User: How can a nanobody grip a helical surface where greasy leucines lie among arginines, glutamines and serines? The target is an Hpt domain-containing protein from Sphingomonadales.

Target sequence: MALVRPSASSRRCAMQDVDQQRIAQLLTLLGEERLLALGEQFAAALRDLPTQPPAHIGEILHRLKGSAASLGFPGIAGHLAAAEIGDYQLPQLAGHADGIAPCLLAAIHEASRQR

Starting nanobody: QVQLVESGGGLVQAGGSLRLSCAASGNLFDLNVMGWYRQTPGSQRELVATIFRLAIFGAGNTNYVDSVKGRFTISGDNAKNTVYLQMSSLKPEDTAVYYCNLENFGGTPSDTPQYWGQGTQVTVSS

Structure prediction before any mutation:
């Protein structure tokens, strides 16, 4: 029983539909270090969306949608699909970038406990 | 469905070089891992090298088994859906059948099909 609580300002995974099984598969194949590096690349791509030239944004959204689903973020894939048709704003989508690493770490920790 | 076609194997003297190629065709997802495994009779397949491919980012991270680091290089040509294994400073213990592998990562956990080539023999003589 813990008598001291963690700081309330700690970053935690806020996403409800992270694909735990997919992330566990990727952890087995890639290992923790490489999986987190891939997550950082994906997060950076999300952050960059509002600055992309309009001529390229449709292709970028489409490819990121597939990447999001494959990496175990089906909720973000849904937002990317909505952004493709103008029903989701690019700054809101970029705002999910900071959640990627905490959610990968949480899923990695869960997969490691089940070993 | 994905098909893999390997080429480039053969007989080479110790110290020599070979370049293996693996061309993928069919329905590739945006995230896939391609790589090379090798097998000698009586043993399980051993990972040699992999390259992680996420379509938006181009060239992905590579990984090698320790026994080939500094001697083998995996690379890719995304336009051709082809990966290469450049093998240098070959040793007799590198003799094996080399198999190309692709693991495709679809949008659901059950959609992770894995494909193998038929293998190409590499023989390194003393």
């Amino acid at each position: 029983m813990a008598l001291v609580r963690p700081s309330a300002s700690s970053r935690r995974c806020a996403m409800q539909d992270v694909d735990q099984q997919r992330i566990a598969q990727l952890l087995t194949l890639l290992g923790e270090e490489r999986l987190l590096a891939l997550g950082e690349q994906f997060a950076a791509a999300l952050r960059d969306l509002p600055t992309q030239p309009p001529a390229h944004i449709g292709e970028i959204l489409h490819r990121l949608k597939g990447s999001a689903a494959s990496l175990g973020f089906p909720g973000i894939a849904g937002h990317l699909a909505a952004a493709e048709i103008g029903d989701y704003q690019l700054p809101q989508l970029a705002g999910h970038a900071d959640g990627i690493a905490p959610c990968l770490l949480a899923a990695i920790h869960e997969a490691s406990r089940q070993r | 469905q994905v098909q893999l076609v390997e080429s480039g194997g053969g007989l080479v003297q110790a110290g020599g070089s070979l370049r293996l190629s693996c061309a993928a065709s069919g329905n590739l997802f945006d995230l896939n891992v391609m790589g090379w495994y090798r097998q000698t009779p009586g043993s399980q397949r051993e990972l040699v090298a992999t390259i992680f491919r996420l379509a938006i980012f181009g060239a992905g991270n590579t990984n090698y088994v320790d026994s080939v680091k500094g001697r083998f290089t995996i690379s890719g040509d995304n336009a051709k859906n082809t990966v290469y294994l450049q093998m240098s400073s070959l040793k007799p213990e590198d003799t094996a059948v080399y198999y190309c592998n692709l693991e495709n990562f679809g949008g659901t956990p059950s959609d992770t099909p894995q494909y193998w080539g038929q293998g190409t023999q590499v023989t390194v003589s003393s």

Model: It has to cover the nonpolar side chains without stranding the polar groups beside them. All structures and binding changes here are computed by a model that assesses predicted interfaces, and none is measured. Numbering runs sequentially along each chain, not by an antibody scheme.

User: What does L31->N + F52->A + L54->N do to the nanobody?

Model: It is predicted to weaken binding. Neither the start nor this design has a reliable pose, so contacts cannot explain why. Removing nonpolar surface from CDR1 and CDR2 may hurt, but no single substitution can be blamed. The start remains the parent sequence.

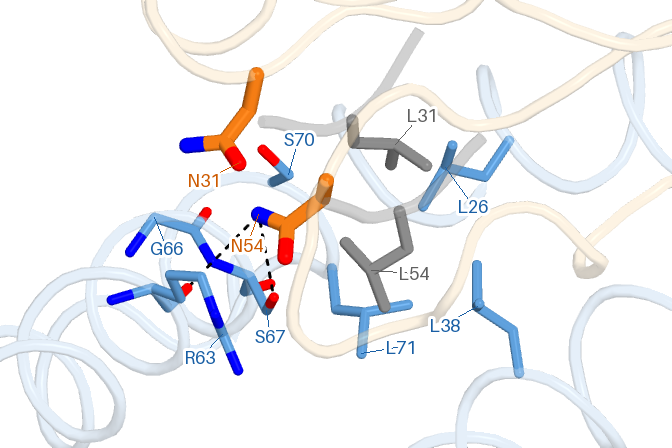
L31->N and L54->N near target L26, L38, S67 and L71, with old side chains gray, new ones orange and target residues blue. In every panel, a dashed line is a polar contact in that particular model; the text follows the consensus of the predictions, so the two can differ.

User: And G107->P, in CDR3?

Model: This design is expected to be a stronger binder and becomes the parent sequence. A defined pose emerges, with P107 just grazing target D19 and A69. With so little contact, proline probably helps by stiffening the loop.

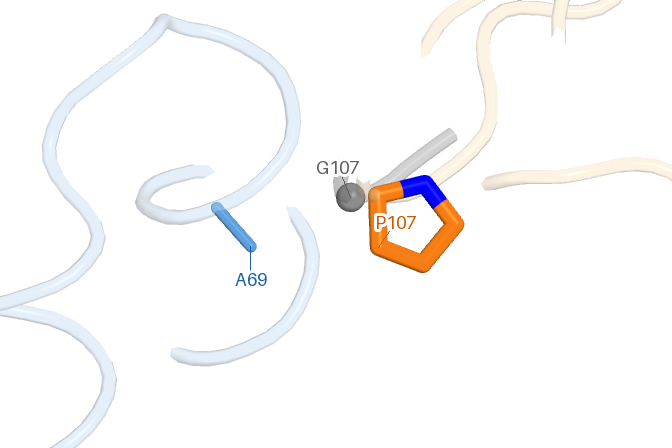
G107->P with target A69.

User: What about F52->V alone, in CDR2?

Model: It scores above the parent sequence and is kept. F52 lies against target L26, L29, L30 and L38, while valine reaches only L30 and L38. However, binder T50 and the backbone of framework N61 gain hydrogen bonds to target R34. A smaller side chain may let this face settle into place.

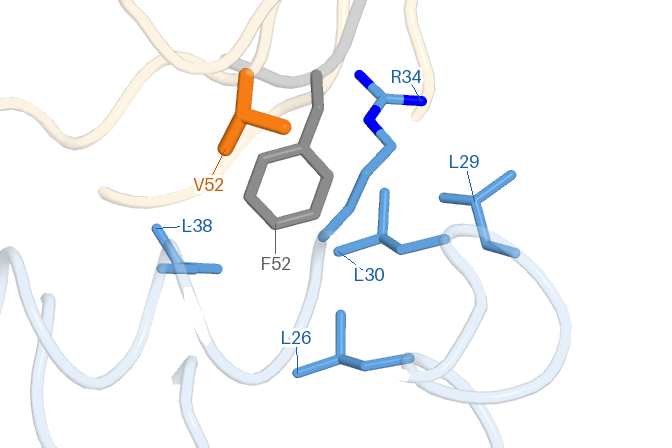
F52->V among target L26, L29, L30, R34 and L38.

User: How does P109->W fare in CDR3?

Model: It is predicted to weaken binding and is dropped. P109 rests on target D19, Q21 and R22, and its backbone hydrogen-bonds to Q25. Tryptophan only packs against Q25. Contacts shift elsewhere too: binder A59 gains a backbone hydrogen bond to target Q41, but binder V33 and N63 lose their packing on target L29 and R34.

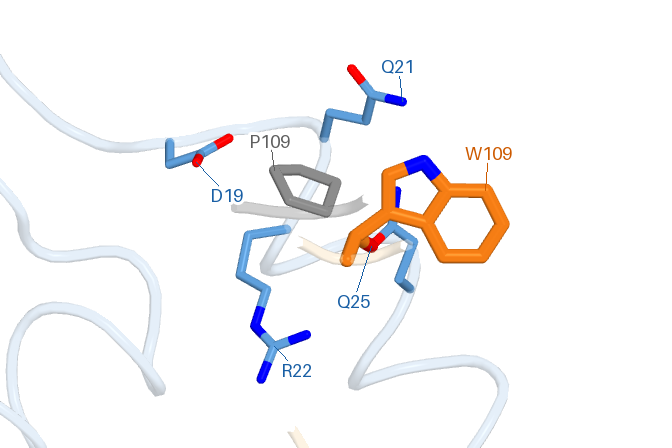
P109->W with target D19, Q21, R22 and Q25.

User: And P109->I?

Model: This scores below the parent sequence, so proline stays. Isoleucine also touches only target Q25, and the backbone of binder T108 loses its hydrogen bond to target R22. Both replacements are nonpolar, which suggests that proline's shape and backbone constraint matter more than greasiness.

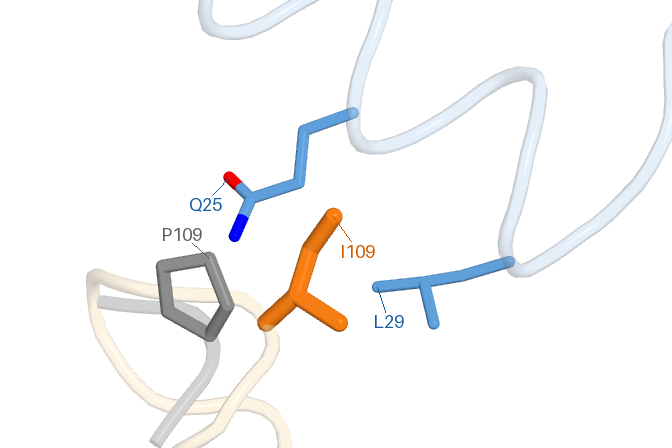
P109->I near target Q25 and L29, with the old binder laid onto the new pose.

User: What happens with F29->P, in CDR1?

Model: A weaker binder is expected, and F29 stays. It only brushes target S70, and proline makes no lasting contact. Yet nearby binder L31 and V33 come away from target L26 and L29, so the substitution may distort the loop that presents them.

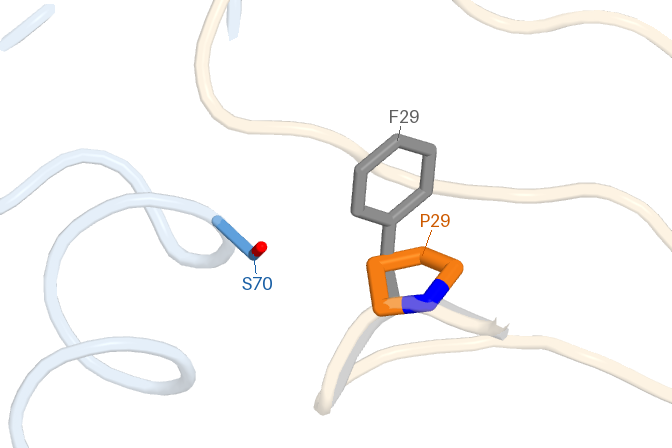
F29->P with target S70.

User: What of D30->S + L31->G + F105->D?

Model: The design scores far below the parent sequence, loses its defined pose and is discarded. In the parent sequence, D30 contacts target G66, and L31 covers L26, S70 and L71. F105, in CDR3, lies on target R22, L26 and L29, with a backbone hydrogen bond to S70. Stripping nonpolar cover from the leucines is a plausible cause, though the substitutions cannot be separated.

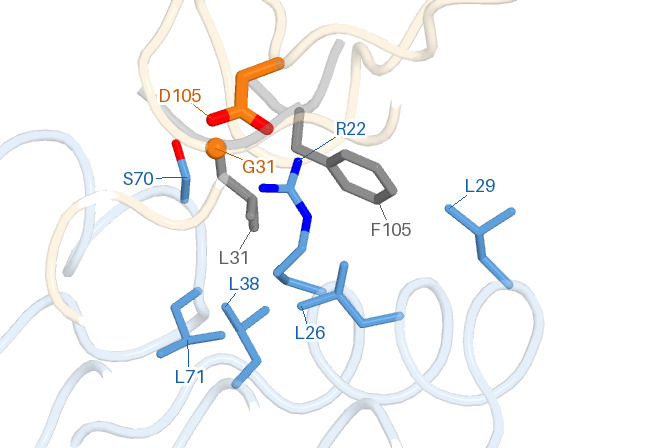
F105->D and L31->G near target R22, L26, L29, S70 and L71, with the variant laid onto the earlier pose.

User: And F105->E by itself?

Model: It is predicted to weaken binding greatly, so phenylalanine stays. Glutamate still touches target L29 and hydrogen-bonds to Q25 and, through its backbone, R22. But it gives up L26 and S70, while binder N61 and T108 lose hydrogen bonds to target R34 and R22. Polar contacts apparently cannot replace a ring lying over leucines.

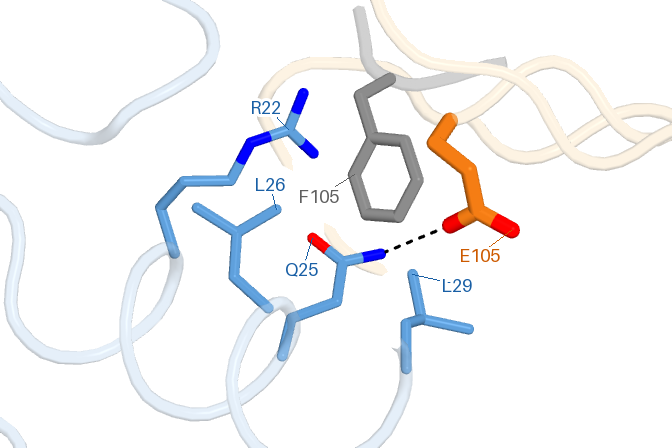
F105->E with target R22, Q25, L26 and L29.

User: What does D111->Q do in CDR3?

Model: It is expected to give a much weaker binder and is not kept. D111 has only marginal contact with target R22, and glutamine has no steady partner. Farther off, binder V33 leaves target L29, and binder N61 loses hydrogen bonds to R34. The local contacts hardly explain so large an effect, though the charge may attract R22 or help shape the loop.

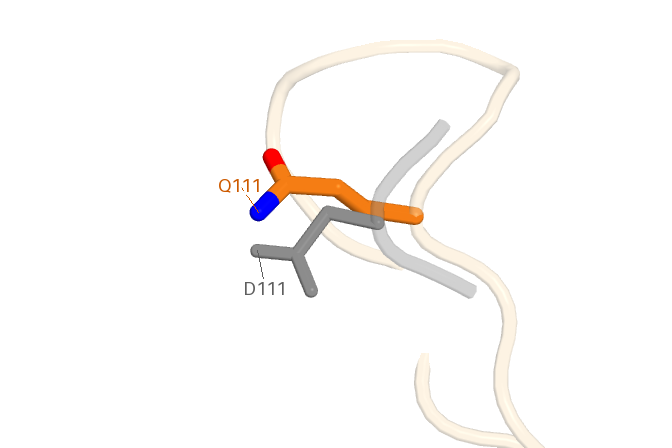
D111->Q, with the old binder laid onto the new pose and no target residue close enough to draw.

User: How about V33->I + A55->S + N104->D?

Model: Together they are predicted to strengthen binding, and all enter the parent sequence. In CDR1, I33 extends valine's contact with target L29 to L30. Binder position 55 still skims target R63 and S67, and position 104 still has no persistent contact. The extra leucine coverage is suggestive, but the credit belongs to the set.

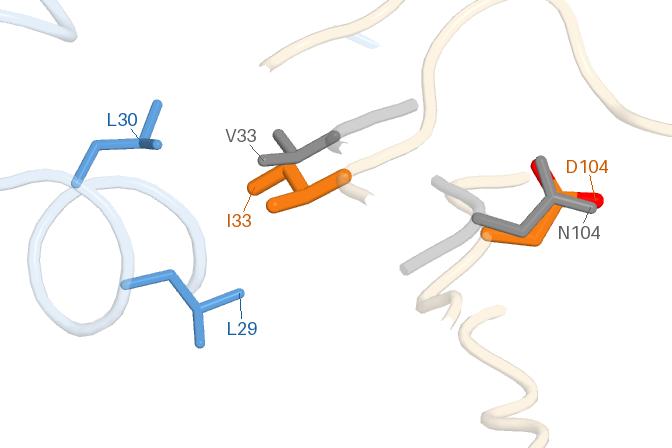
V33->I and N104->D with target L29 and L30.

User: And G106->Y, in CDR3?

Model: That scores far below the parent sequence, so glycine stays. Tyrosine keeps the backbone hydrogen bond to target R22, but binder T108 loses its own, and binder P109 leaves target D19. This stretch may need glycine's small size or unusual backbone angles.

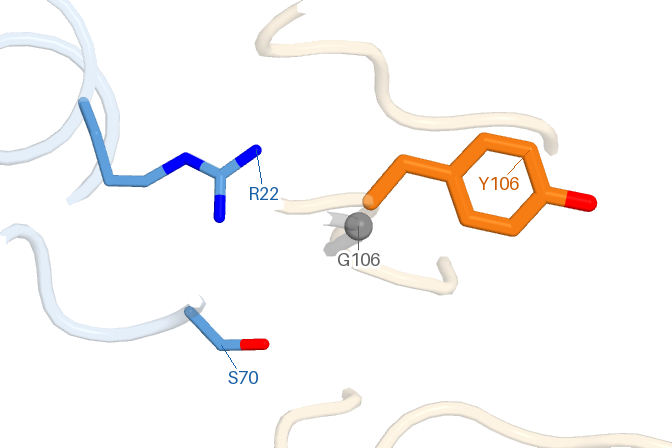
G106->Y with target R22 and S70.

User: What about T108->S?

Model: Predicted binding is about unchanged, and the parent sequence keeps threonine. Both residues hydrogen-bond to target R22 through the backbone, so the extra methyl seems to matter little.

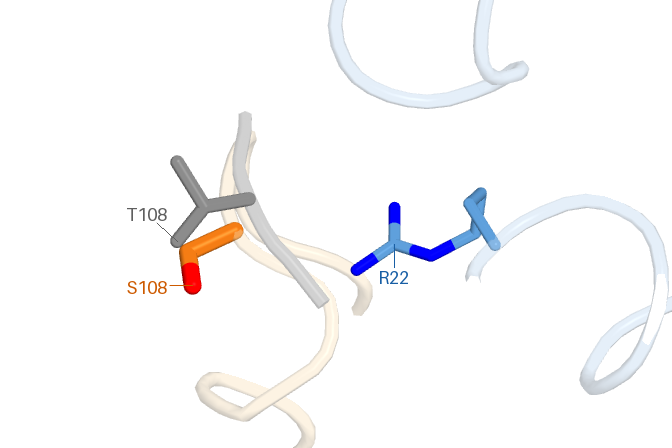
T108->S with target R22.

User: What comes of E103->I, in CDR3?

Model: A stronger binder is expected, and it becomes the parent sequence. Glutamate scarcely reaches target L29, whereas isoleucine packs against it. The likely benefit is a nonpolar neighbour for that leucine in place of a charge that is costly to bury.

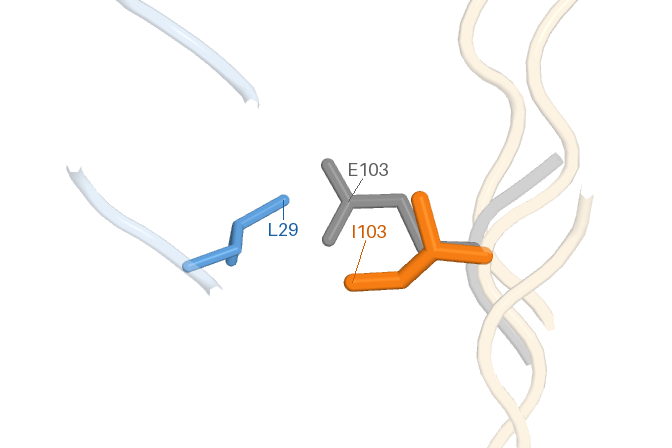
E103->I with target L29.

User: And V52->T?

Model: It scores about level with the parent sequence, so valine stays. Threonine retains target L38 but loses L30. Meanwhile binder L31 gains packing on L38, and binder T112 hydrogen-bonds to target R22. Given the phenylalanine result, compact size may matter more here than being wholly nonpolar.

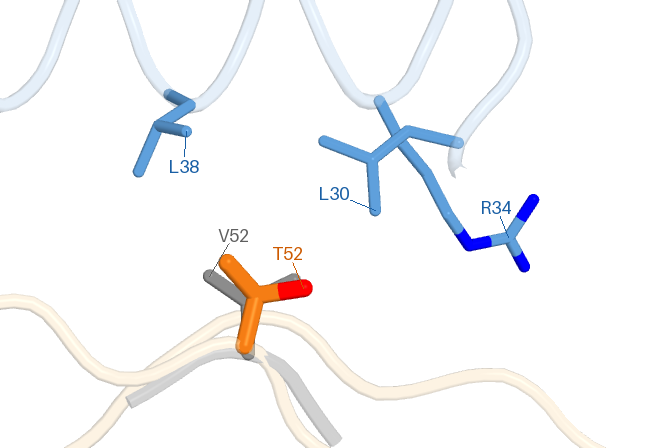
V52->T with target L30, R34 and L38.

User: What does S55->R do in CDR2?

Model: It makes little predicted difference and is not adopted. Serine lightly touches target R63 and S67. Arginine packs against R63 but brings like charges together, and those effects may cancel.

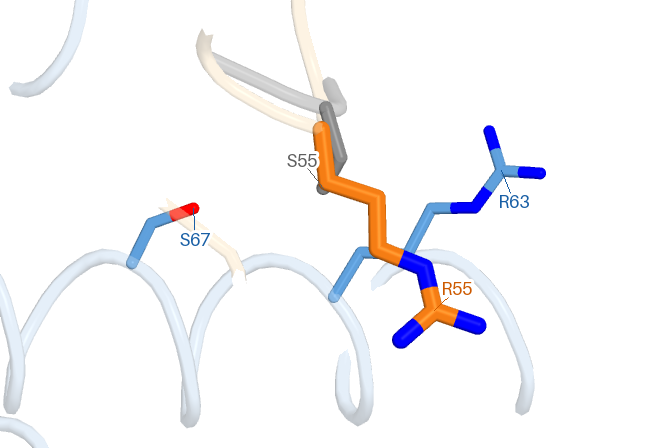
S55->R with target R63 and S67.

User: Which design is best overall?

Model: It carries V33->I + F52->V + A55->S + E103->I + N104->D + G107->P. It scores far above the start and has a confidently predicted interface.

Final nanobody: QVQLVESGGGLVQAGGSLRLSCAASGNLFDLNIMGWYRQTPGSQRELVATIVRLSIFGAGNTNYVDSVKGRFTISGDNAKNTVYLQMSSLKPEDTAVYYCNLIDFGPTPSDTPQYWGQGTQVTVSS

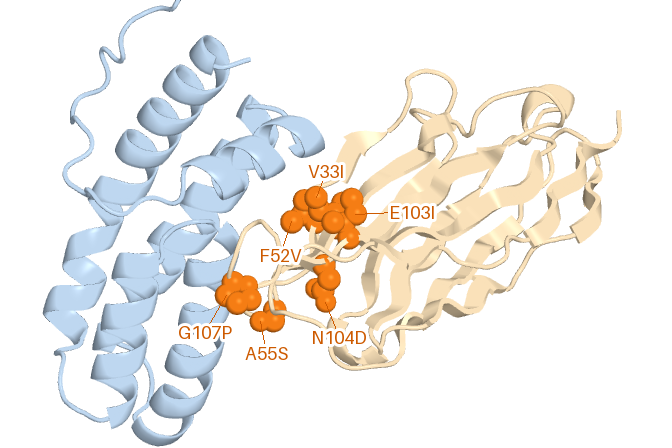
The final complex, with the target pale blue, the binder pale orange and side chains that differ from the start as orange spheres.

User: So what does this target want from a binder?

Model: The predictions favor nonpolar cover for target L26, L29, L30, L38 and L71, supplied by binder L31, I33, a compact residue at 52, L54, I103 and aromatic F105. Binder I56 and F57 extend that cover to target I60, L64, F42 and A45, although neither is varied here.

They also favor hydrogen bonds to the target's arginines: R34 from binder T50 and N61, and R22 from the backbones of binder G106 and T108. Keeping G106, P107 and P109 seems to shape that loop, and F29 and D111 are worth retaining despite their faint contacts. Binder positions 55 and 108 tolerate the alternatives tried. The predictions argue against acids at 103 or 105, bulk at 52 or 106, and proline at 29.